Mutating a minibinder against a DUF1797 family protein

The starting design is a helical minibinder of 64 residues that rests its second and third helices against a mostly helical face of its target, a DUF1797 family protein from Limosilactobacillus.

Target sequence: MIREKGMSLAEQSELVKIVKRLEAMQDDRSRNRQSRTFTMFGVAVCDVTYLHDEGIFILVQLDNSERYRFDKLDLAAIEIYRCLYDFQESF

Starting binder: QEEEVKELQRGFYEAVRARDAEKAASFFVAIFRVARNDREKMRSALREPMSQHRQLLREVRAAQ

Predicted starting complex, target first:
């Protein structure tokens, strides 16, 4: 089996990047809304907004306009990872 | 699928106990790959691992 131990360096880096960005959004109180776009290969894949007053992340998957709400960073991170993974797998 | 996820979760928790952040992350992705086609099962299988992975990364960073 070529893909042993489960995860390439690029996949590890992507998960860490997602978590760091979400944590920074929660930590940045300069605005009530914090918004970030996750891109891959120059293409916007999903938009994420954190609403400090409500304590929620809103995820919009840009290819189908599906919207998801999470009150936990961990759940938002997992869903963002899925969006990027599915986009990458489409090639 | 359920048995494979449980086996991978066990590997994840063993890696966390060993404070091996890279190995823990590899098990996380392996669980994701097995579970990703059922969104509810994916979230259920990964929620606690995600929380523990974040905690492990904080502890490893603090030790440096």
């Amino acid at each position: 089996m070529i893909r042993e131990k489960g995860m390439s360096l690029a996949e590890q880096s992507e998960l860490v990047k997602i978590v760091k960005r979400l944590e920074a959004m929660q930590d940045d109180r300069s605005r009530n809304r914090q918004s970030r776009t996750f891109t891959m290969f120059g293409v916007a894949v999903c938009d994420v907004t954190y609403l400090h007053d409500e304590g929620i992340f809103i995820l919009v998957q840009l290819d189908n306009s599906e919207r998801y709400r999470f009150d936990k960073l961990d759940l938002a991170a997992i869903e963002i990872y899925r969006c990027l993974y599915d986009f990458q797998e489409s090639f | 699928q359920e048995e494979e996820v449980k086996e991978l979760q066990r590997g994840f928790y063993e890696a966390v106990r060993a404070r091996d952040a890279e190995k823990a992350a590899s098990f996380f992705v392996a669980i994701f790959r097995v579970a990703r086609n059922d969104r509810e099962k994916m979230r259920s299988a990964l929620r606690e691992p995600m929380s523990q992975h974040r905690q492990l990364l904080r502890e490893v960073r603090a030790a440096q």

On the binder's second helix, F32 lies against target Y81, R82 and Y85. On the third, M42, L46 and M50 gather around target I78. Binder arginines surround this patch, forming salt bridges with the target's acidic residues.

All structures and outcomes here are computed predictions about the interface, not measurements. Each design is built on and compared with the baseline, meaning the best design so far.

1. Suppose we introduce L46M/M50V/S51R, where L46 touches target I78, M50 touches target L15, V19, D74 and I78, and S51 grazes target D74. Is binding predicted to drop? Yes, it is. The design has no reliable placement on the target. The shorter valine may underfill the methionine's space, though any of the mutations could be responsible.

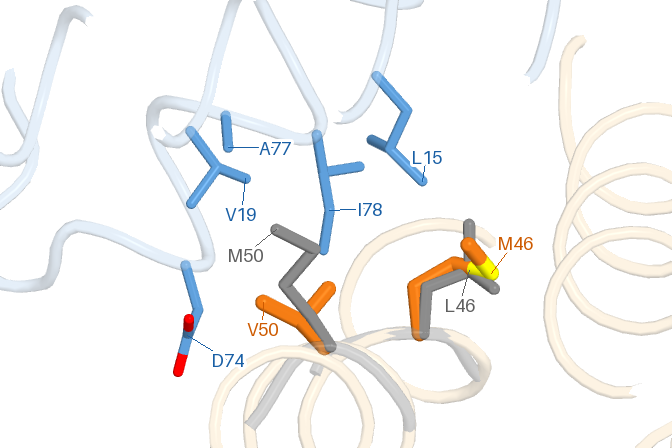
M50V and L46M overlaid on the baseline's pose, with old side chains gray, new ones orange, and target L15, V19, D74, A77 and I78 blue. These views use one predicted model apiece and draw its polar contacts as dashes; the description keeps to bonds found in a majority of the models.

2. Binder R39 hydrogen-bonds to target Y68 and pairs with target E79, while binder R54 lies on target V19 and L73 and pairs with target E23 and D74. Should R39P/R54S bind worse than the baseline? Yes, it is predicted to bind far worse. Its position is uncertain, but it gives up both arginines' salt bridges, and proline may disturb the helix.

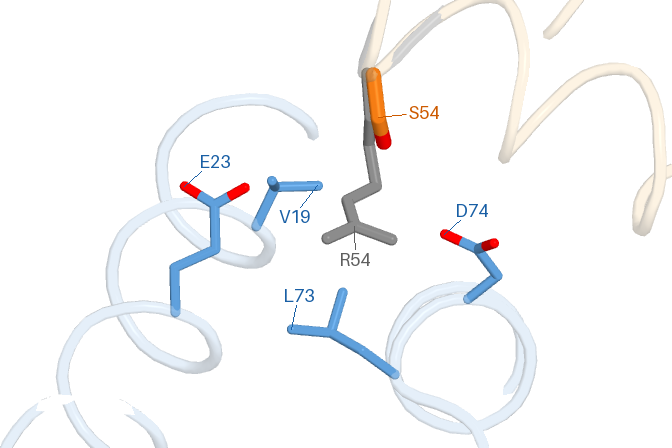
R54S overlaid on the baseline's pose, beside target V19, E23, L73 and D74.

3. Does R39P/R47E hurt or help? It replaces the arginine at target Y68 and E79, along with R47, which touches target L75 near the positive target K72. It hurts predicted binding, and no dependable pose emerges. Glutamate ought to suit a neighboring lysine, so the proline is the likelier cause.

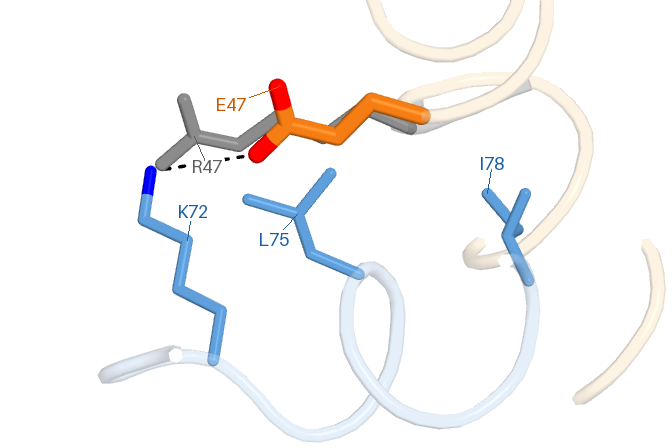
R47E with target K72, L75 and I78.

4. In A21V/R43Q/R47S, the old A21 has no steady target contact, R43 touches target F70 and L75 and pairs with target E79, and R47 sits by target K72 and L75. Is binding predicted to fall? No, it is predicted to rise, and all three mutations join the baseline. Q43 still touches target L75, S47 grazes target D74, L75 and I78, and V21 remains without a steady partner. Reduced repulsion near target K72 may contribute.

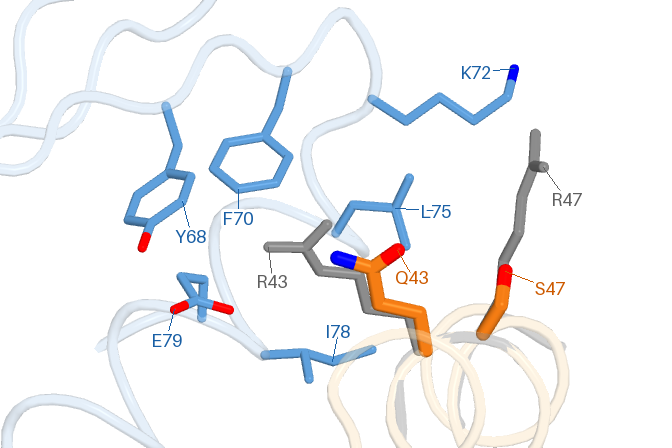
R43Q and R47S with target F70, K72, L75 and E79.

5. Binder F32 nestles against target Y81, R82 and Y85, and binder R39 holds target Y68 and E79. Should we expect weaker binding from F32M/R39W? Yes, the prediction is far weaker, with no trustworthy pose. Losing the ring at 32, the charge at 39, or both could explain it.

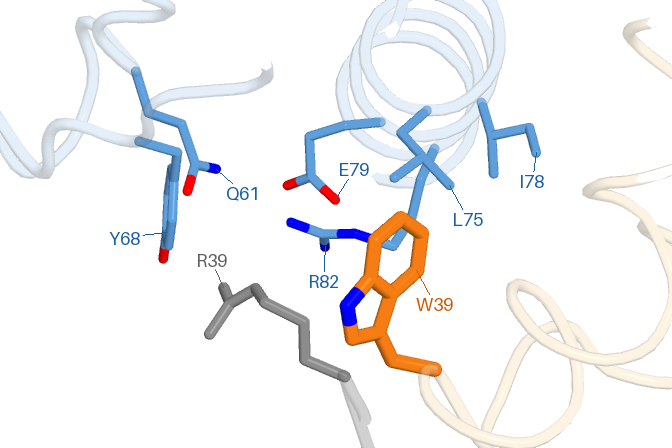
R39W with target Y68, I78, E79 and R82.

6. Neither F27 nor A35, on the binder's second helix, steadily touches the target. Does F27Y/A35V help or hurt? It helps predicted binding greatly, and both mutations are carried forward. The new residues have no steady target contact either, so contacts do not explain the gain. One or both might stabilize the binder's own fold.

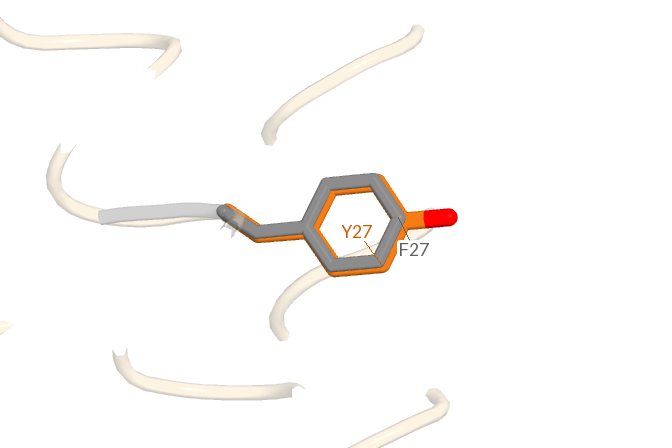
F27Y, with no target residue close enough to draw.

7. Assume R36F replaces the arginine that lies on target Y85 and forms a salt bridge with target D86. Does predicted binding drop? Yes, sharply. F36 still meets target Y85, while binder M50 gains target V19 and loses target A77. The missing salt bridge is the likely cost, since a ring can preserve packing but cannot pair with a charge.

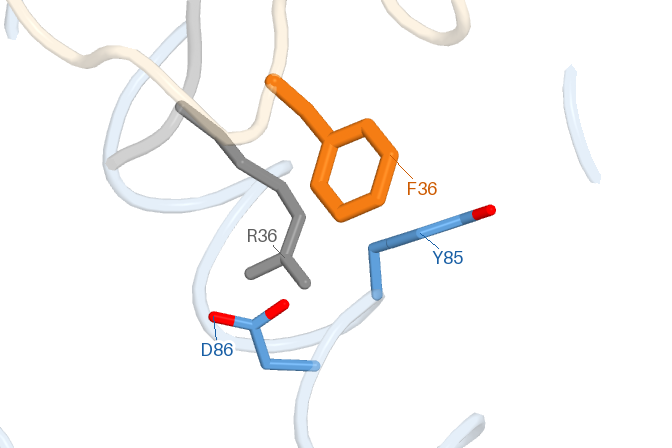
R36F with target Y85 and D86.

8. Binder Q43 touches target L75. Should Q43R, which restores the starting residue, bind worse than the baseline? Yes, it is predicted to bind worse. The arginine keeps that contact and regains target F70 and the salt bridge to target E79, so the contacts alone suggest the opposite. Perhaps it competes with binder R39 for the same glutamate.

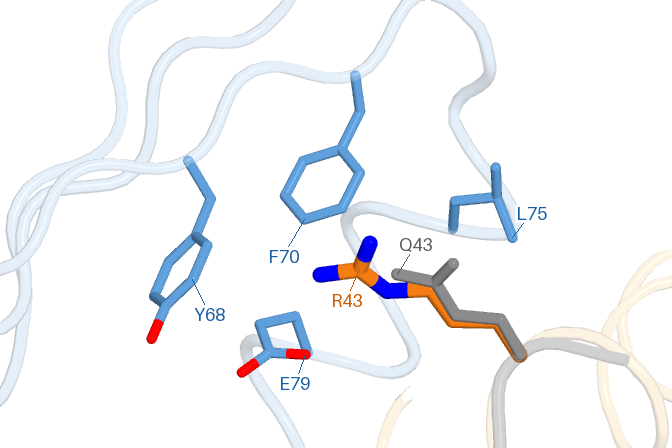
Q43R with target Y68, F70, L75 and E79.

9. Does R39H hurt or help, given the arginine's hydrogen bond to target Y68 and salt bridge with target E79? It hurts predicted binding badly. H39 still leans on target Y68, and both it and binder Q43 hydrogen-bond to target E79. Histidine is shorter and mostly neutral, and these bonds apparently cannot replace the ones arginine makes.

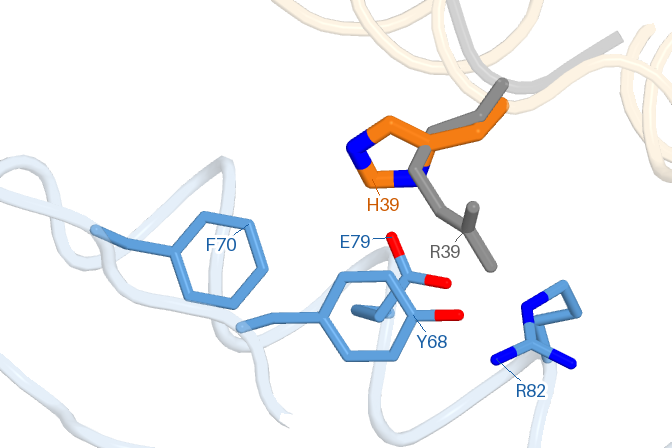
R39H with target Y68, F70, E79 and R82.

10. Take R36P/R39L/R61Q, where R36 meets target Y85 and D86, R39 meets target Y68 and E79, and R61 has no steady partner. Is binding expected to fall? Yes, steeply, and the model cannot place the binder with confidence. Neither proline nor leucine can form a salt bridge, and proline may also distort the second helix.

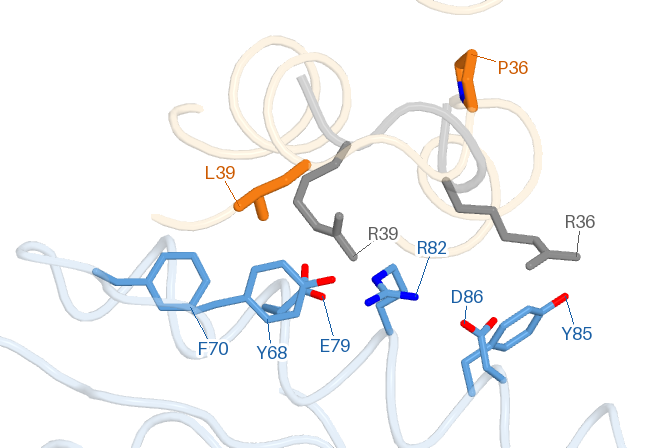
R39L and R36P with target Y68, E79, Y85 and D86.

11. Binder M42 covers target I78 and R82, R54 spans target V19, E23, L73 and D74, and R61 makes no lasting contact. Should M42G/R54I/R61K bind less well? Yes, predicted binding is far poorer, and the pose is unresolved. Glycine probably leaves a gap and loosens the helix, while isoleucine offers the target's acids no positive charge.

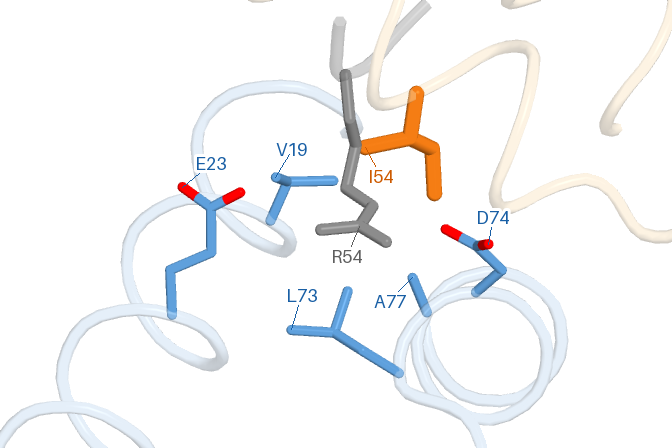
R54I overlaid on the baseline's pose, beside target V19, E23, L73 and D74.

12. Binder E22 has no steady target contact in this baseline, and binder L46 rests on target I78. Does E22L/L46M help or hurt? It hurts predicted binding a great deal. L22 gains no steady partner and M46 still touches target I78, so the contacts leave this unexplained. Either the lost charge or methionine's different shape could matter.

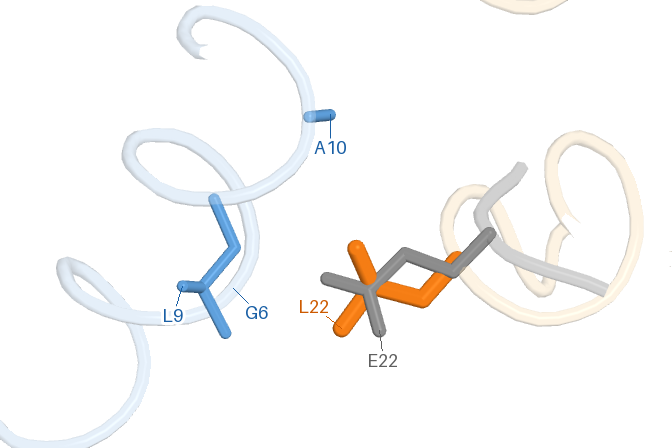
E22L with target G6, L9 and A10.

13. Suppose we make R33T/M50K, where R33 now just brushes target Y85 and M50 sits against target L15, D74, A77 and I78. Is binding predicted to drop? Yes, by a wide margin, with no credible pose. Lysine may be costly to bury in this largely nonpolar spot, even beside target D74, though R33T could share the blame.

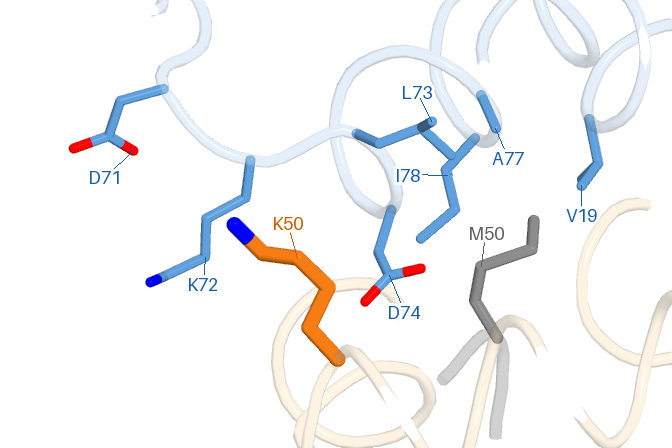
M50K overlaid on the baseline's pose, among target V19, D74, A77 and I78.

14. Binder R39 engages target Y68 and E79, and binder R58 forms a salt bridge with target E23. Should R39P/R58A bind worse than the baseline? Yes, far worse in the prediction. The new contacts are uncertain, but removing charge pairs at both ends of the third helix is a plausible cause, as is strain from proline.

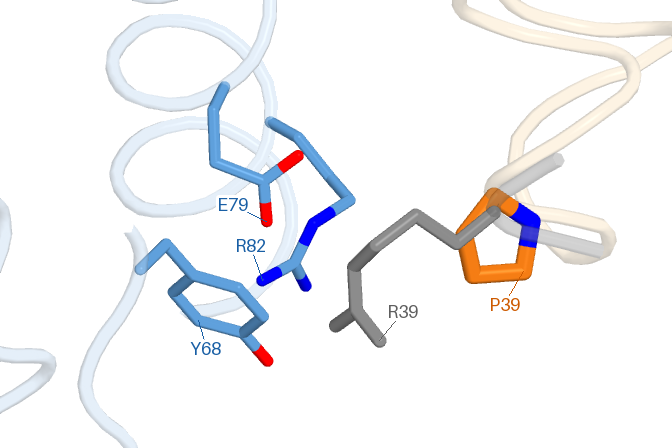
R39P with target Y68, E79 and R82.

15. Does F32M/R54W hurt or help? It changes the ring against target Y81, R82 and Y85 and the arginine paired with target E23 and D74. It severely hurts predicted binding, leaving no reliable pose. Methionine lacks a flat aromatic face and bulky tryptophan lacks a charge, so both sites may suffer.

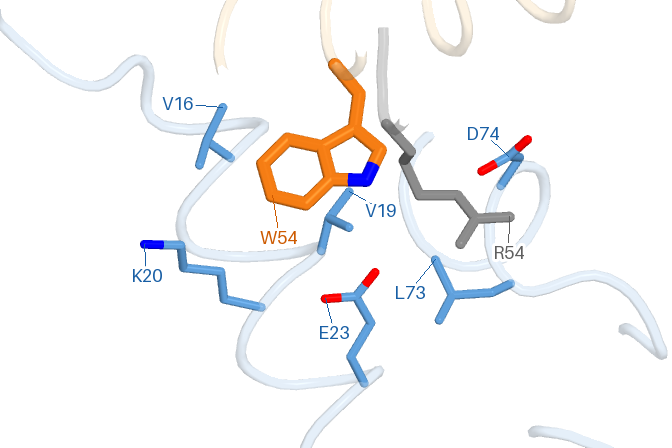
R54W with target V19, E23, L73 and D74.

16. Assume M42F replaces the methionine lying across target I78 and R82. Does predicted binding decline? Yes, greatly. F42 touches the same residues and binder M50 gains target V19, so no lost contact accounts for it. A rigid ring may fit this space less well than a flexible chain.

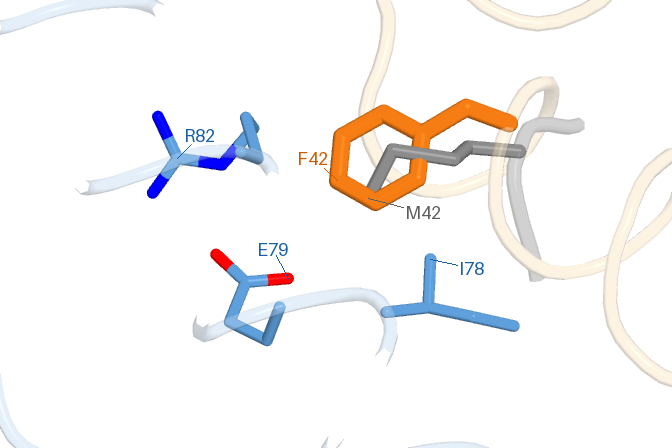
M42F with target I78, E79 and R82.

17. Binder H53 only skims target L15 and V16. Should H53F bind worse? No, it is predicted to bind better, and it becomes the baseline. F53 settles against both residues and binder L57 gains target V19, although binder M50 loses target L15. The nonpolar ring probably suits this greasy patch better than polar histidine does.

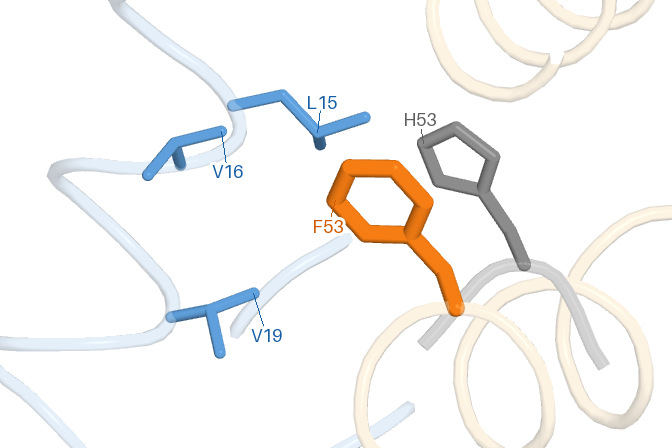
H53F with target L15, V16 and V19.

18. Does L46Y, which swaps the leucine resting on target I78, help or hurt? It hurts predicted binding heavily. Y46 keeps that contact, while binder R33 loses its hold on target Y85. The larger, more polar side chain may nudge the binder out of its fit.

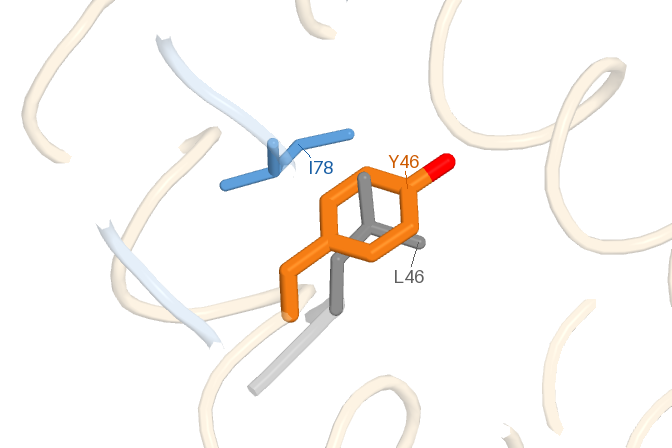
L46Y with target I78.

19. Suppose we introduce S26A/V29I, where both old residues touch target M7 and V29 also reaches target Y81. Is binding predicted to drop? No, it is predicted to stay about level, and the baseline is unchanged. A26 grazes target Q12 and I29 lies against target E11, suggesting that this edge can trade one set of contacts for another.

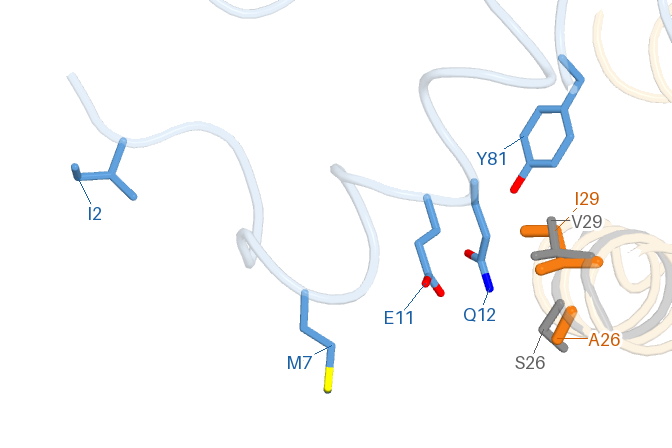
V29I and S26A with target M7, E11, Q12 and Y81.

The best overall is design 17, which carries A21V/F27Y/A35V/R43Q/R47S/H53F. It is predicted to bind far better than the start, and its interface is modelled with confidence.

Final binder: QEEEVKELQRGFYEAVRARDVEKAASYFVAIFRVVRNDREKMQSALSEPMSQFRQLLREVRAAQ

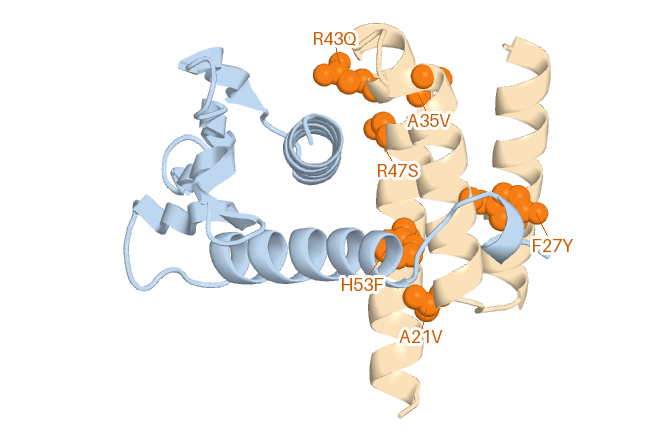
The final complex, with the target pale blue, the binder pale orange and side chains that differ from the start as orange spheres.

So what does this target want? The predictions favor a closely fitted nonpolar center, with binder M42, L46 and M50 around target I78. On either side they favor rings: F32 against target Y81, R82 and Y85, and F53 against target L15 and V16. Around these they favor arginine at binder 36 for target D86, at 39 for target Y68 and E79, and at 54 for target E23 and D74. The case for positions 32, 50 and 54 is less direct, because they change only alongside other mutations.

More salt bridges are not always favored, since glutamine outranks arginine at binder 43. Binder S47, near target K72, belongs to a favorable combination, as do V21, Y27 and V35 outside the interface, though none can be credited alone. The predictions argue against bulky rings at binder 42 or 46 and against giving up the arginines at 36 or 39. On the evidence of combined mutations, they also disfavor proline at those two sites, glycine at 42, valine or lysine at 50, methionine at 32 and uncharged residues at 54.